The target was FliS, a flagellar secretion chaperone from Clostridia.

Target sequence: MQNPYEKYRQQSVMTMTQGDMISLLYSELGDRLGKGLICLENKDYEGCNTAFKKAQEILTHLTATLDRKYEVADKLAALYDFFKYQIIQSNIRKEAGPVEEILPMIKELQEVFVQADKQVRIENSVG

Starting nanobody, numbered sequentially along the chain: QLQLVESGGGLVQPGGSLRLSCEASGFTFSTVAMAWYRQAPGKQRELVAFILVDGTAFYADSVKGRFTISRDNAKNTVYLQMNSLRPEDTAIYYCAKRVYTPEGTRTDYWGKGTPVTVSS

The two are predicted to dock like this:
């Protein structure tokens, strides 16, 4: 069965420029969360707030770019909402755990998008 | 029995390099995130870098671009390559295991530390 994120990329119109932008947003999201965790652990709460706020802005942008006519987009939107919730909980509680939980999920999603984009490029080159 | 043994510290001139090692035993190394902390005299211990089980690494701004954390799961070892060392990097460096629970409570285990002195 095809991965739902791969199906989303195949069903939506994406250019190389748009694909590169999504990949950069996931990379920046991961970086902001990692930086925020280090700030949090070091009791730099101002640095943590700045990093986590930027991470939430990235997730809001990712949500806004979804083409909601596709059913898989609703699942992605719900997942992005869960990520935002975990970031808020980590910041309110001053505890690393909620963000540490979502970091590997974000990396896994990033890899899924990279693989789906690679498959689309292969199909286009044949045609 | 859980042990974390740091090595590789020493005296180095500004601009020099050191490679710290931390050998772990007594737990399944490949399933836990690992970290390096440091504590300078009179200061709080700070998180310098951490590395996930898949090798994804994160760094404090003060060391980003100069330090590289890595892991070798076959040798149960985490490393910290420290380049372009500065006097402000002088500290005792500690290897730590990071444990997450659903309640947000974590139990870190610390090594004895390895001292690093960067003389001006």
């Amino acid at each position: 069965m095809q991965n739902p994120y791969e199906k989303y990329r195949q069903q939506s119109v994406m250019t190389m420029t748009q694909g590169d932008m999504i990949s950069l947003l996931y990379s920046e999201l991961g970086d902001r969360l990692g930086k925020g965790l280090i700030c949090l652990e070091n009791k730099d709460y101002e640095g943590c707030n700045t990093a986590f706020k930027k991470a939430q802005e990235i997730l809001t942008h990712l949500t806004a770019t979804l083409d909601r006519k596709y059913e898989v987009a609703d699942k992605l939107a719900a997942l992005y909402d869960f990520f935002k919730y975990q970031i808020i909980q980590s910041n309110i509680r001053k505890e690393a755990g909620p963000v540490e939980e979502i970091l590997p999920m974000i990396k896994e999603l990033q890899e899924v998008f990279v693989q789906a984009d690679k498959q689309v490029r292969i199909e286009n080159s044949v045609g | 029995q859980l042990q974390l043994v740091e090595s590789g510290g020493g005296l180095v001139q500004p601009g020099g390099s050191l490679r710290l090692s931390c050998e772990a035993s007594g737990f399944t190394f490949s399933t836990v995130a690992m970290a390096w902390y440091r504590q300078a005299p009179g200061k709080q211990r700070e998180l310098v870098a951490f590395i996930l089980v898949d090798g994804t690494a994160f760094y404090a701004d003060s060391v980003k671009g100069r330090f590289t954390i890595s892991r070798d799961n076959a040798k149960n070892t985490v490393y910290l390559q420290m380049n372009s060392l500065r006097p402000e990097d002088t500290a005792i460096y500690y290897c730590a295991k990071r444990v997450y629970t659903p309640e947000g409570t974590r139990t870190d285990y610390w090594g004895k530390g390895t001292p690093v002195t960067v003389s001006s």

All structures here were predicted, and every statement about binding was inferred from them rather than measured.

## Step 1: Y100P+R106V

Y100P+R106V, in the binder's CDR3, was predicted to stabilize the complex greatly and became the best design so far. Y100 had rested against target E101, and R106 had formed salt bridges with target E41 and E100, whereas neither replacement made a lasting contact.

The binder shifted, and its CDR2 reached target K107 through a salt bridge from D54 and a hydrogen bond from T56. Framework Y37 settled against target E41, while binder R98 lost its bridge to target E100. The benefit probably came from this repositioning, though neither change could be credited alone.

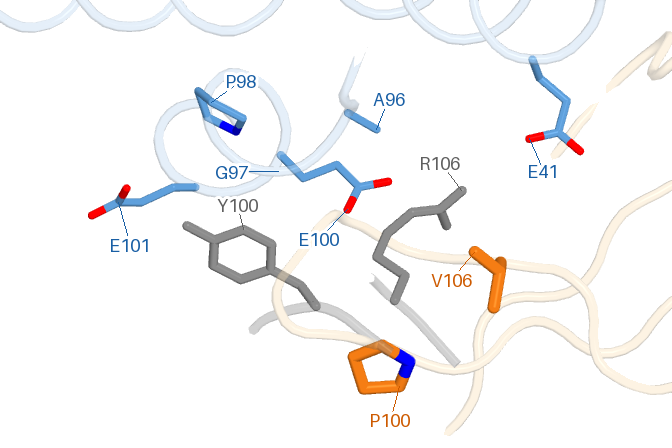
Y100P+R106V near target E41, E100 and E101, with old side chains gray, new ones orange and target residues blue. Here and below, any dashes link polar atoms that lie close in one sampled model; a bond that most other predictions lack is treated as absent in the text.

## Step 2: D54E+R98N

D54E+R98N strongly destabilized the predicted complex and was dropped. Binder D54 had paired with target K107, and binder R98 with target E41. Glutamate kept the negative charge on a longer side chain, while asparagine gave up arginine's charge and reach. Disturbed charge pairing was a plausible cause, but the variant could not be placed reliably, so its contacts were unknown.

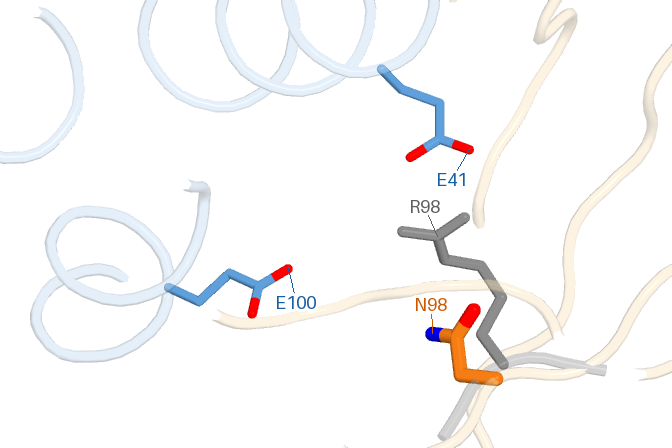
R98N laid onto the earlier pose, beside target E41 and E100.

## Step 3: F58Y

F58Y, in CDR2, was predicted to stabilize the complex and was carried forward. The phenylalanine had lain against target G34, and the tyrosine covered target G30 and L103 as well. Glycines leave a flat patch on a helix where an aromatic ring can approach the backbone closely, and tyrosine apparently covered this patch more fully.

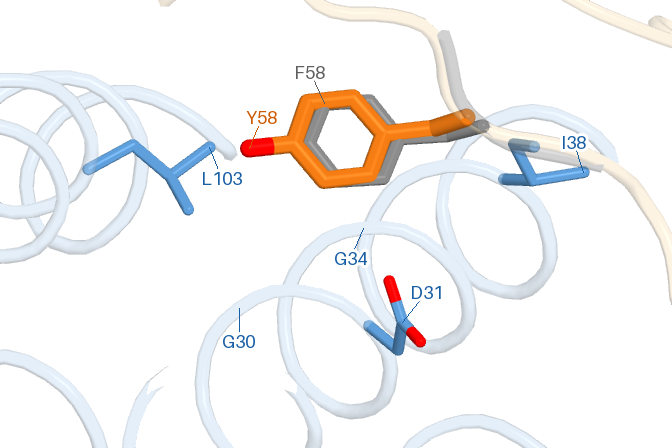
F58Y beside target G30, D31, G34, I38 and L103.

## Step 4: T56A+Y58I

A large destabilization was predicted for T56A+Y58I, so the best design so far stood. Binder T56 had only grazed target K107, whereas Y58 had covered target G30, G34 and L103. No dependable binding arrangement emerged. Branched isoleucine may have fitted the flat patch poorly, although the alanine could also have contributed.

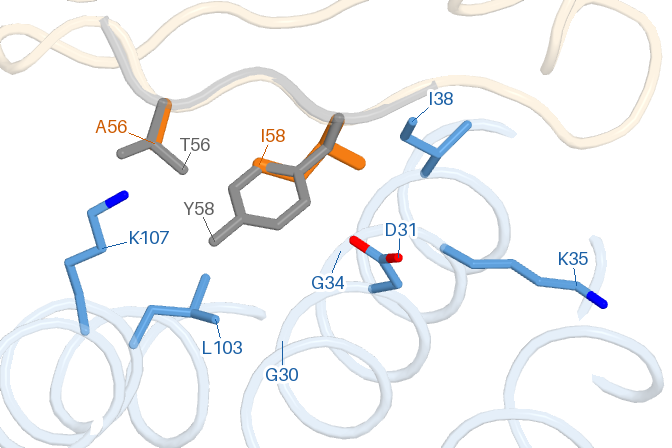
T56A+Y58I laid onto the earlier pose, near target G30, G34, L103 and K107.

## Step 5: R98F+T105R

The CDR3 pair R98F+T105R was predicted to destabilize the complex severely and was discarded. Binder R98 had formed a salt bridge with target E41, and T105 had hydrogen-bonded to target E100. The nanobody now sat differently, with F98 against target Q18 and M21 and R105 without a regular partner. Losing those polar anchors may have made the original site less favorable.

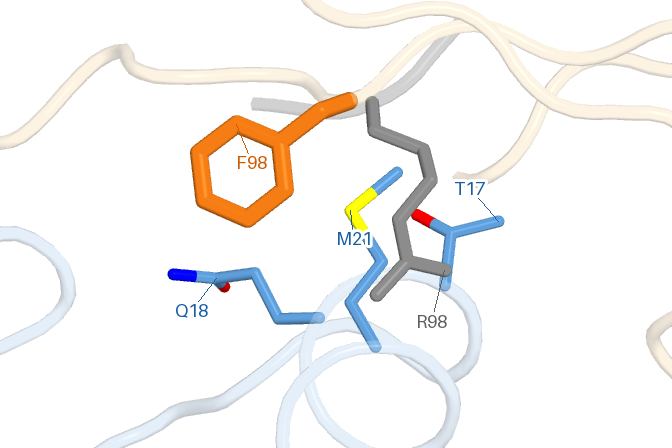
R98F near target T17, Q18 and M21, with the old binder laid onto the new pose.

## Step 6: F50L+D54S

F50L+D54S, in CDR2, destabilized the modelled complex and was not kept. F50 had pressed against target I38, which the smaller leucine scarcely reached, and S54 lost the aspartate's faint contact with target K107. Binder Y58 picked up contact with target I38, but binder K64 lost a salt bridge to target D31. Thinner packing and poorer charge pairing could both have mattered.

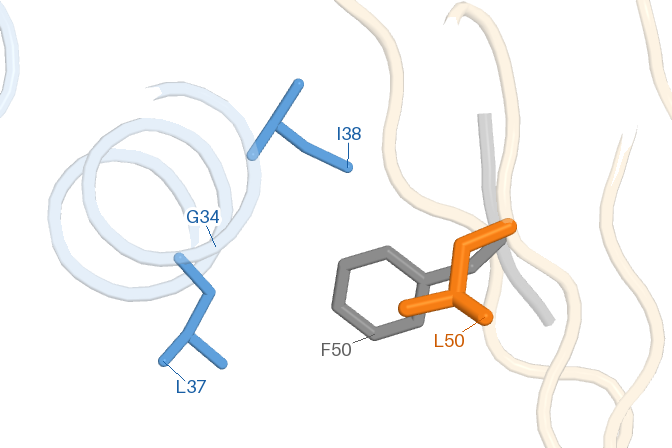
F50L beside target G34, L37 and I38.

## Step 7: E103R

E103R left the predicted stability about the same and was not adopted. Both versions of this CDR3 residue leaned on target E95 and made backbone-to-backbone hydrogen bonds with target A96 and G97. Arginine added a salt bridge to E95, but such pairs often gain little at a surface, where water competes for both charges.

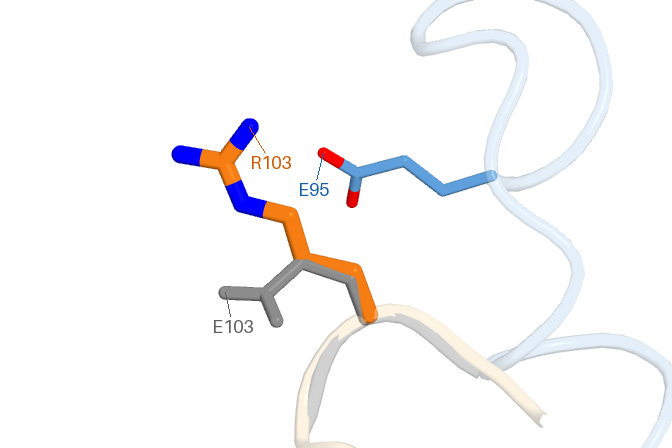
E103R beside target E95.

## Step 8: T56S+E103R

With T56S+E103R, the prediction was a stabilized complex, and both changes entered the best design so far. Binder R103 again bridged to target E95 and kept its backbone bonds, while S56 brushed target K107 just as threonine had. Since E103R alone had been neutral, serine seemed to matter, by itself or together with arginine. The contacts did not show why.

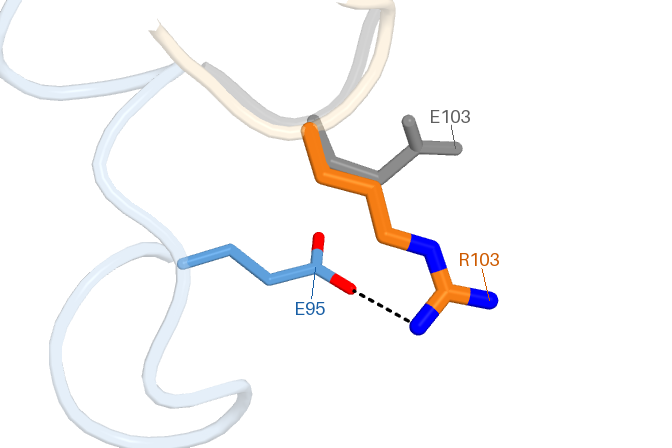
E103R, made here alongside T56S, next to target E95.

## Step 9: A57G+D108I

A57G+D108I was predicted to stabilize the complex, and both changes were retained. Binder position 57 had no lasting target contact before or after, and I108 gained only a light touch on target E41.

The pose moved, however, bringing binder F50 and L52 against target L103, and binder R98 against target E100. In exchange, binder D61 and R103 stopped packing against target K35 and E95, respectively, and binder K64 lost its bridge to target D31. A more flexible CDR2, less negative charge near target E41, or both might have allowed the new fit.

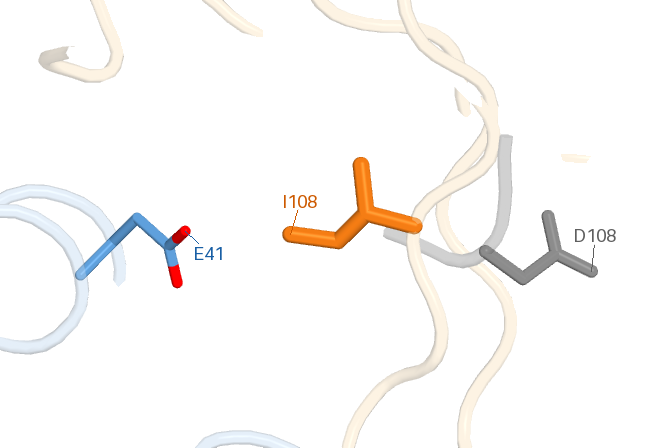
D108I near target E41, with the old binder laid onto the new pose.

## Step 10: Y58G+V106R

Y58G+V106R sharply destabilized the computed complex and was rejected. Binder Y58 had lain across target G30, D31 and G34, and V106 against target A96. The variant's position was too uncertain to assign contacts. Glycine removed the ring entirely, while arginine put a long, charged chain at a small nonpolar contact, and either could have been costly.

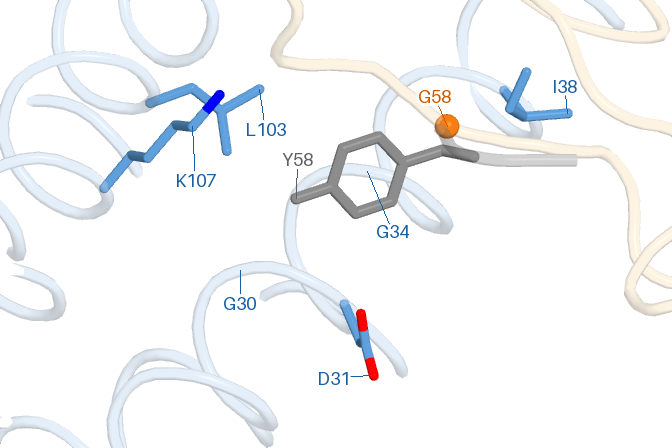
Y58G near target G30, D31, G34 and I38.

## Step 11: R98A+V106N

For R98A+V106N, the predicted destabilization was large, and neither change was kept. Binder R98 had bridged to target E41 and E100, and V106 had touched target A96. No trustworthy pose was found, but alanine could not supply those salt bridges, and polar asparagine probably suited A96 less well than valine did.

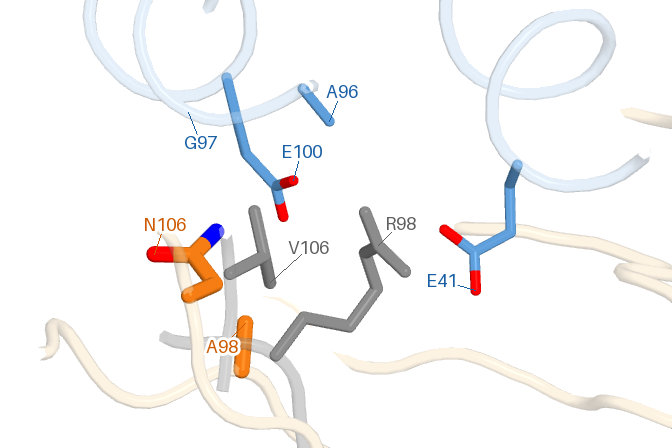
R98A+V106N laid onto the earlier pose, near target E41, A96, G97 and E100.

## Step 12: S56R+G104Y

S56R+G104Y was predicted to destabilize the complex and was set aside. Where binder S56 had grazed target K107, arginine brought positive charges together. Binder Y104 kept glycine's backbone hydrogen bond to target G97 and added packing against target R93 and P98.

Elsewhere, binder D54 approached the similarly charged target E111, and packing against target E41 passed from binder Y37 to R98. Charge repulsion may have outweighed the added contacts.

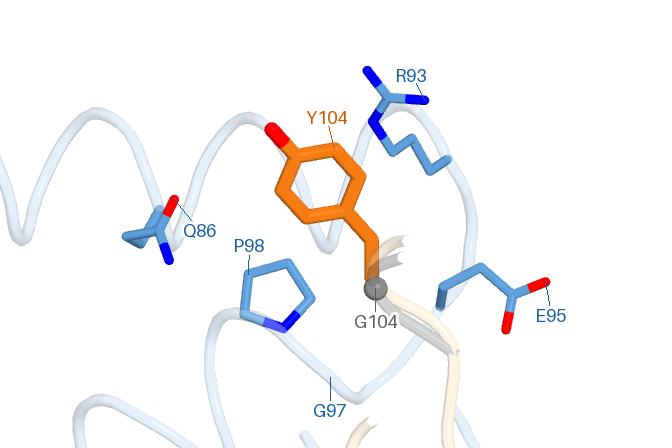
G104Y among target Q86, R93, E95, G97 and P98.

## Step 13: D54S+G104R

D54S+G104R destabilized the predicted complex, leaving the best design so far unchanged. Binder S54 lost the light contact with target K107. Binder R104 only skimmed target E95 and G97, without glycine's backbone hydrogen bond, and Y37 no longer packed against target E41. A less well seated CDR3 was one possible cause, though the serine's share could not be separated.

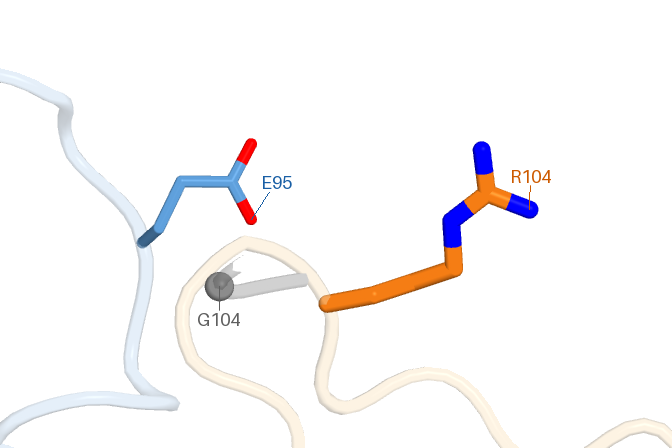
G104R near target E95, with the old binder laid onto the new pose.

## Step 14: Y58L+G104E

Y58L+G104E was predicted to destabilize the complex greatly and was dropped. Binder Y58 had covered target G30, D31 and G34, and G104 had bonded to the backbone of target G97. With no reliable placement, the explanation remained tentative: leucine lacked the flat ring, and glutamate brought negative charge toward an already acidic surface.

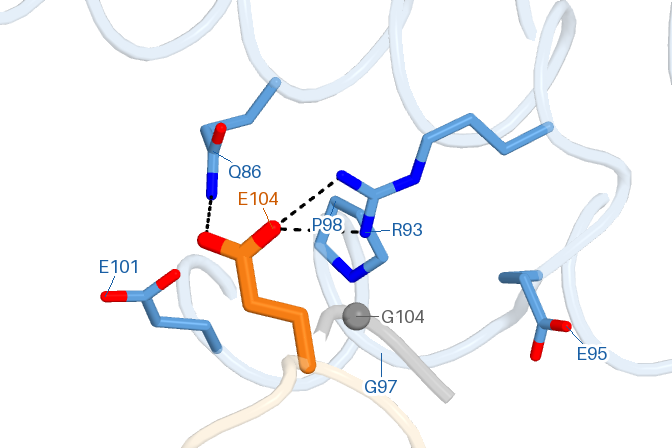
G104E near target R93, E95, G97, P98 and E101.

## Step 15: V106R

On its own, V106R destabilized the modelled complex and was not retained. Valine had rested on target A96, whereas the restored arginine found no steady partner. Binder R98 and P100 lost their packing against target E100, and G104 lost its backbone bond to target G97, although D61 gained packing against target K35. This single change suggested that a compact residue at 106 helped the surrounding loop sit against the target.

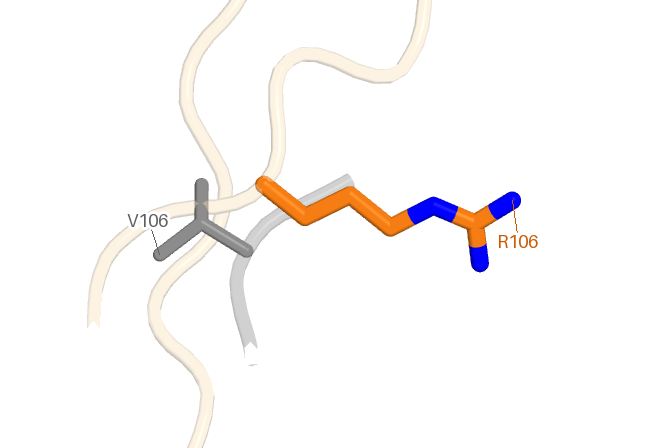
V106R with the old binder laid onto the new pose and no target residue near enough to draw.

## What the predictions favored

The best design overall came from step 9 and carried T56S+A57G+F58Y+Y100P+E103R+R106V+D108I. Together, these changes were predicted to stabilize the complex greatly relative to the starting nanobody, and the interface was modelled with confidence.

Final sequence: QLQLVESGGGLVQPGGSLRLSCEASGFTFSTVAMAWYRQAPGKQRELVAFILVDGSGYYADSVKGRFTISRDNAKNTVYLQMNSLRPEDTAIYYCAKRVPTPRGTVTIYWGKGTPVTVSS

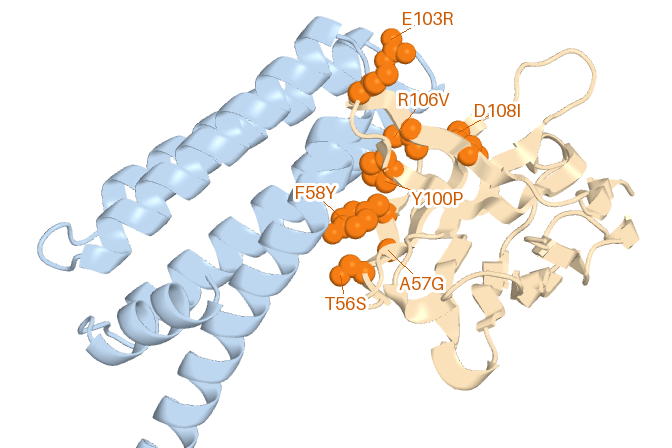
The final complex, with the target pale blue, the binder pale orange and side chains that differ from the start as orange spheres.

Against the FliS helices, the predictions favored aromatic and nonpolar side chains. Binder Y58 covered the flat patch around target G30 and G34, F50 met target G34, L37, I38 and L103, and L47 and L52 extended the packing. Polar anchors complemented them: binder R98 paired its positive charge with target E41 and E100, Y37 hydrogen-bonded to target E41, and D61 paired with target K35.

In CDR3, they favored compact residues close to the target, with binder P100 against target E100 and E101, G104 bonded to the backbone of target G97, and V106 on target A96.

The clearest thing to avoid was arginine at binder position 106. Designs also fared worse when they lost the ring at 50 or 58, replaced D54 or R98, enlarged G104, or put positive charge beside target K107, although each of those changes was tried only in a pair.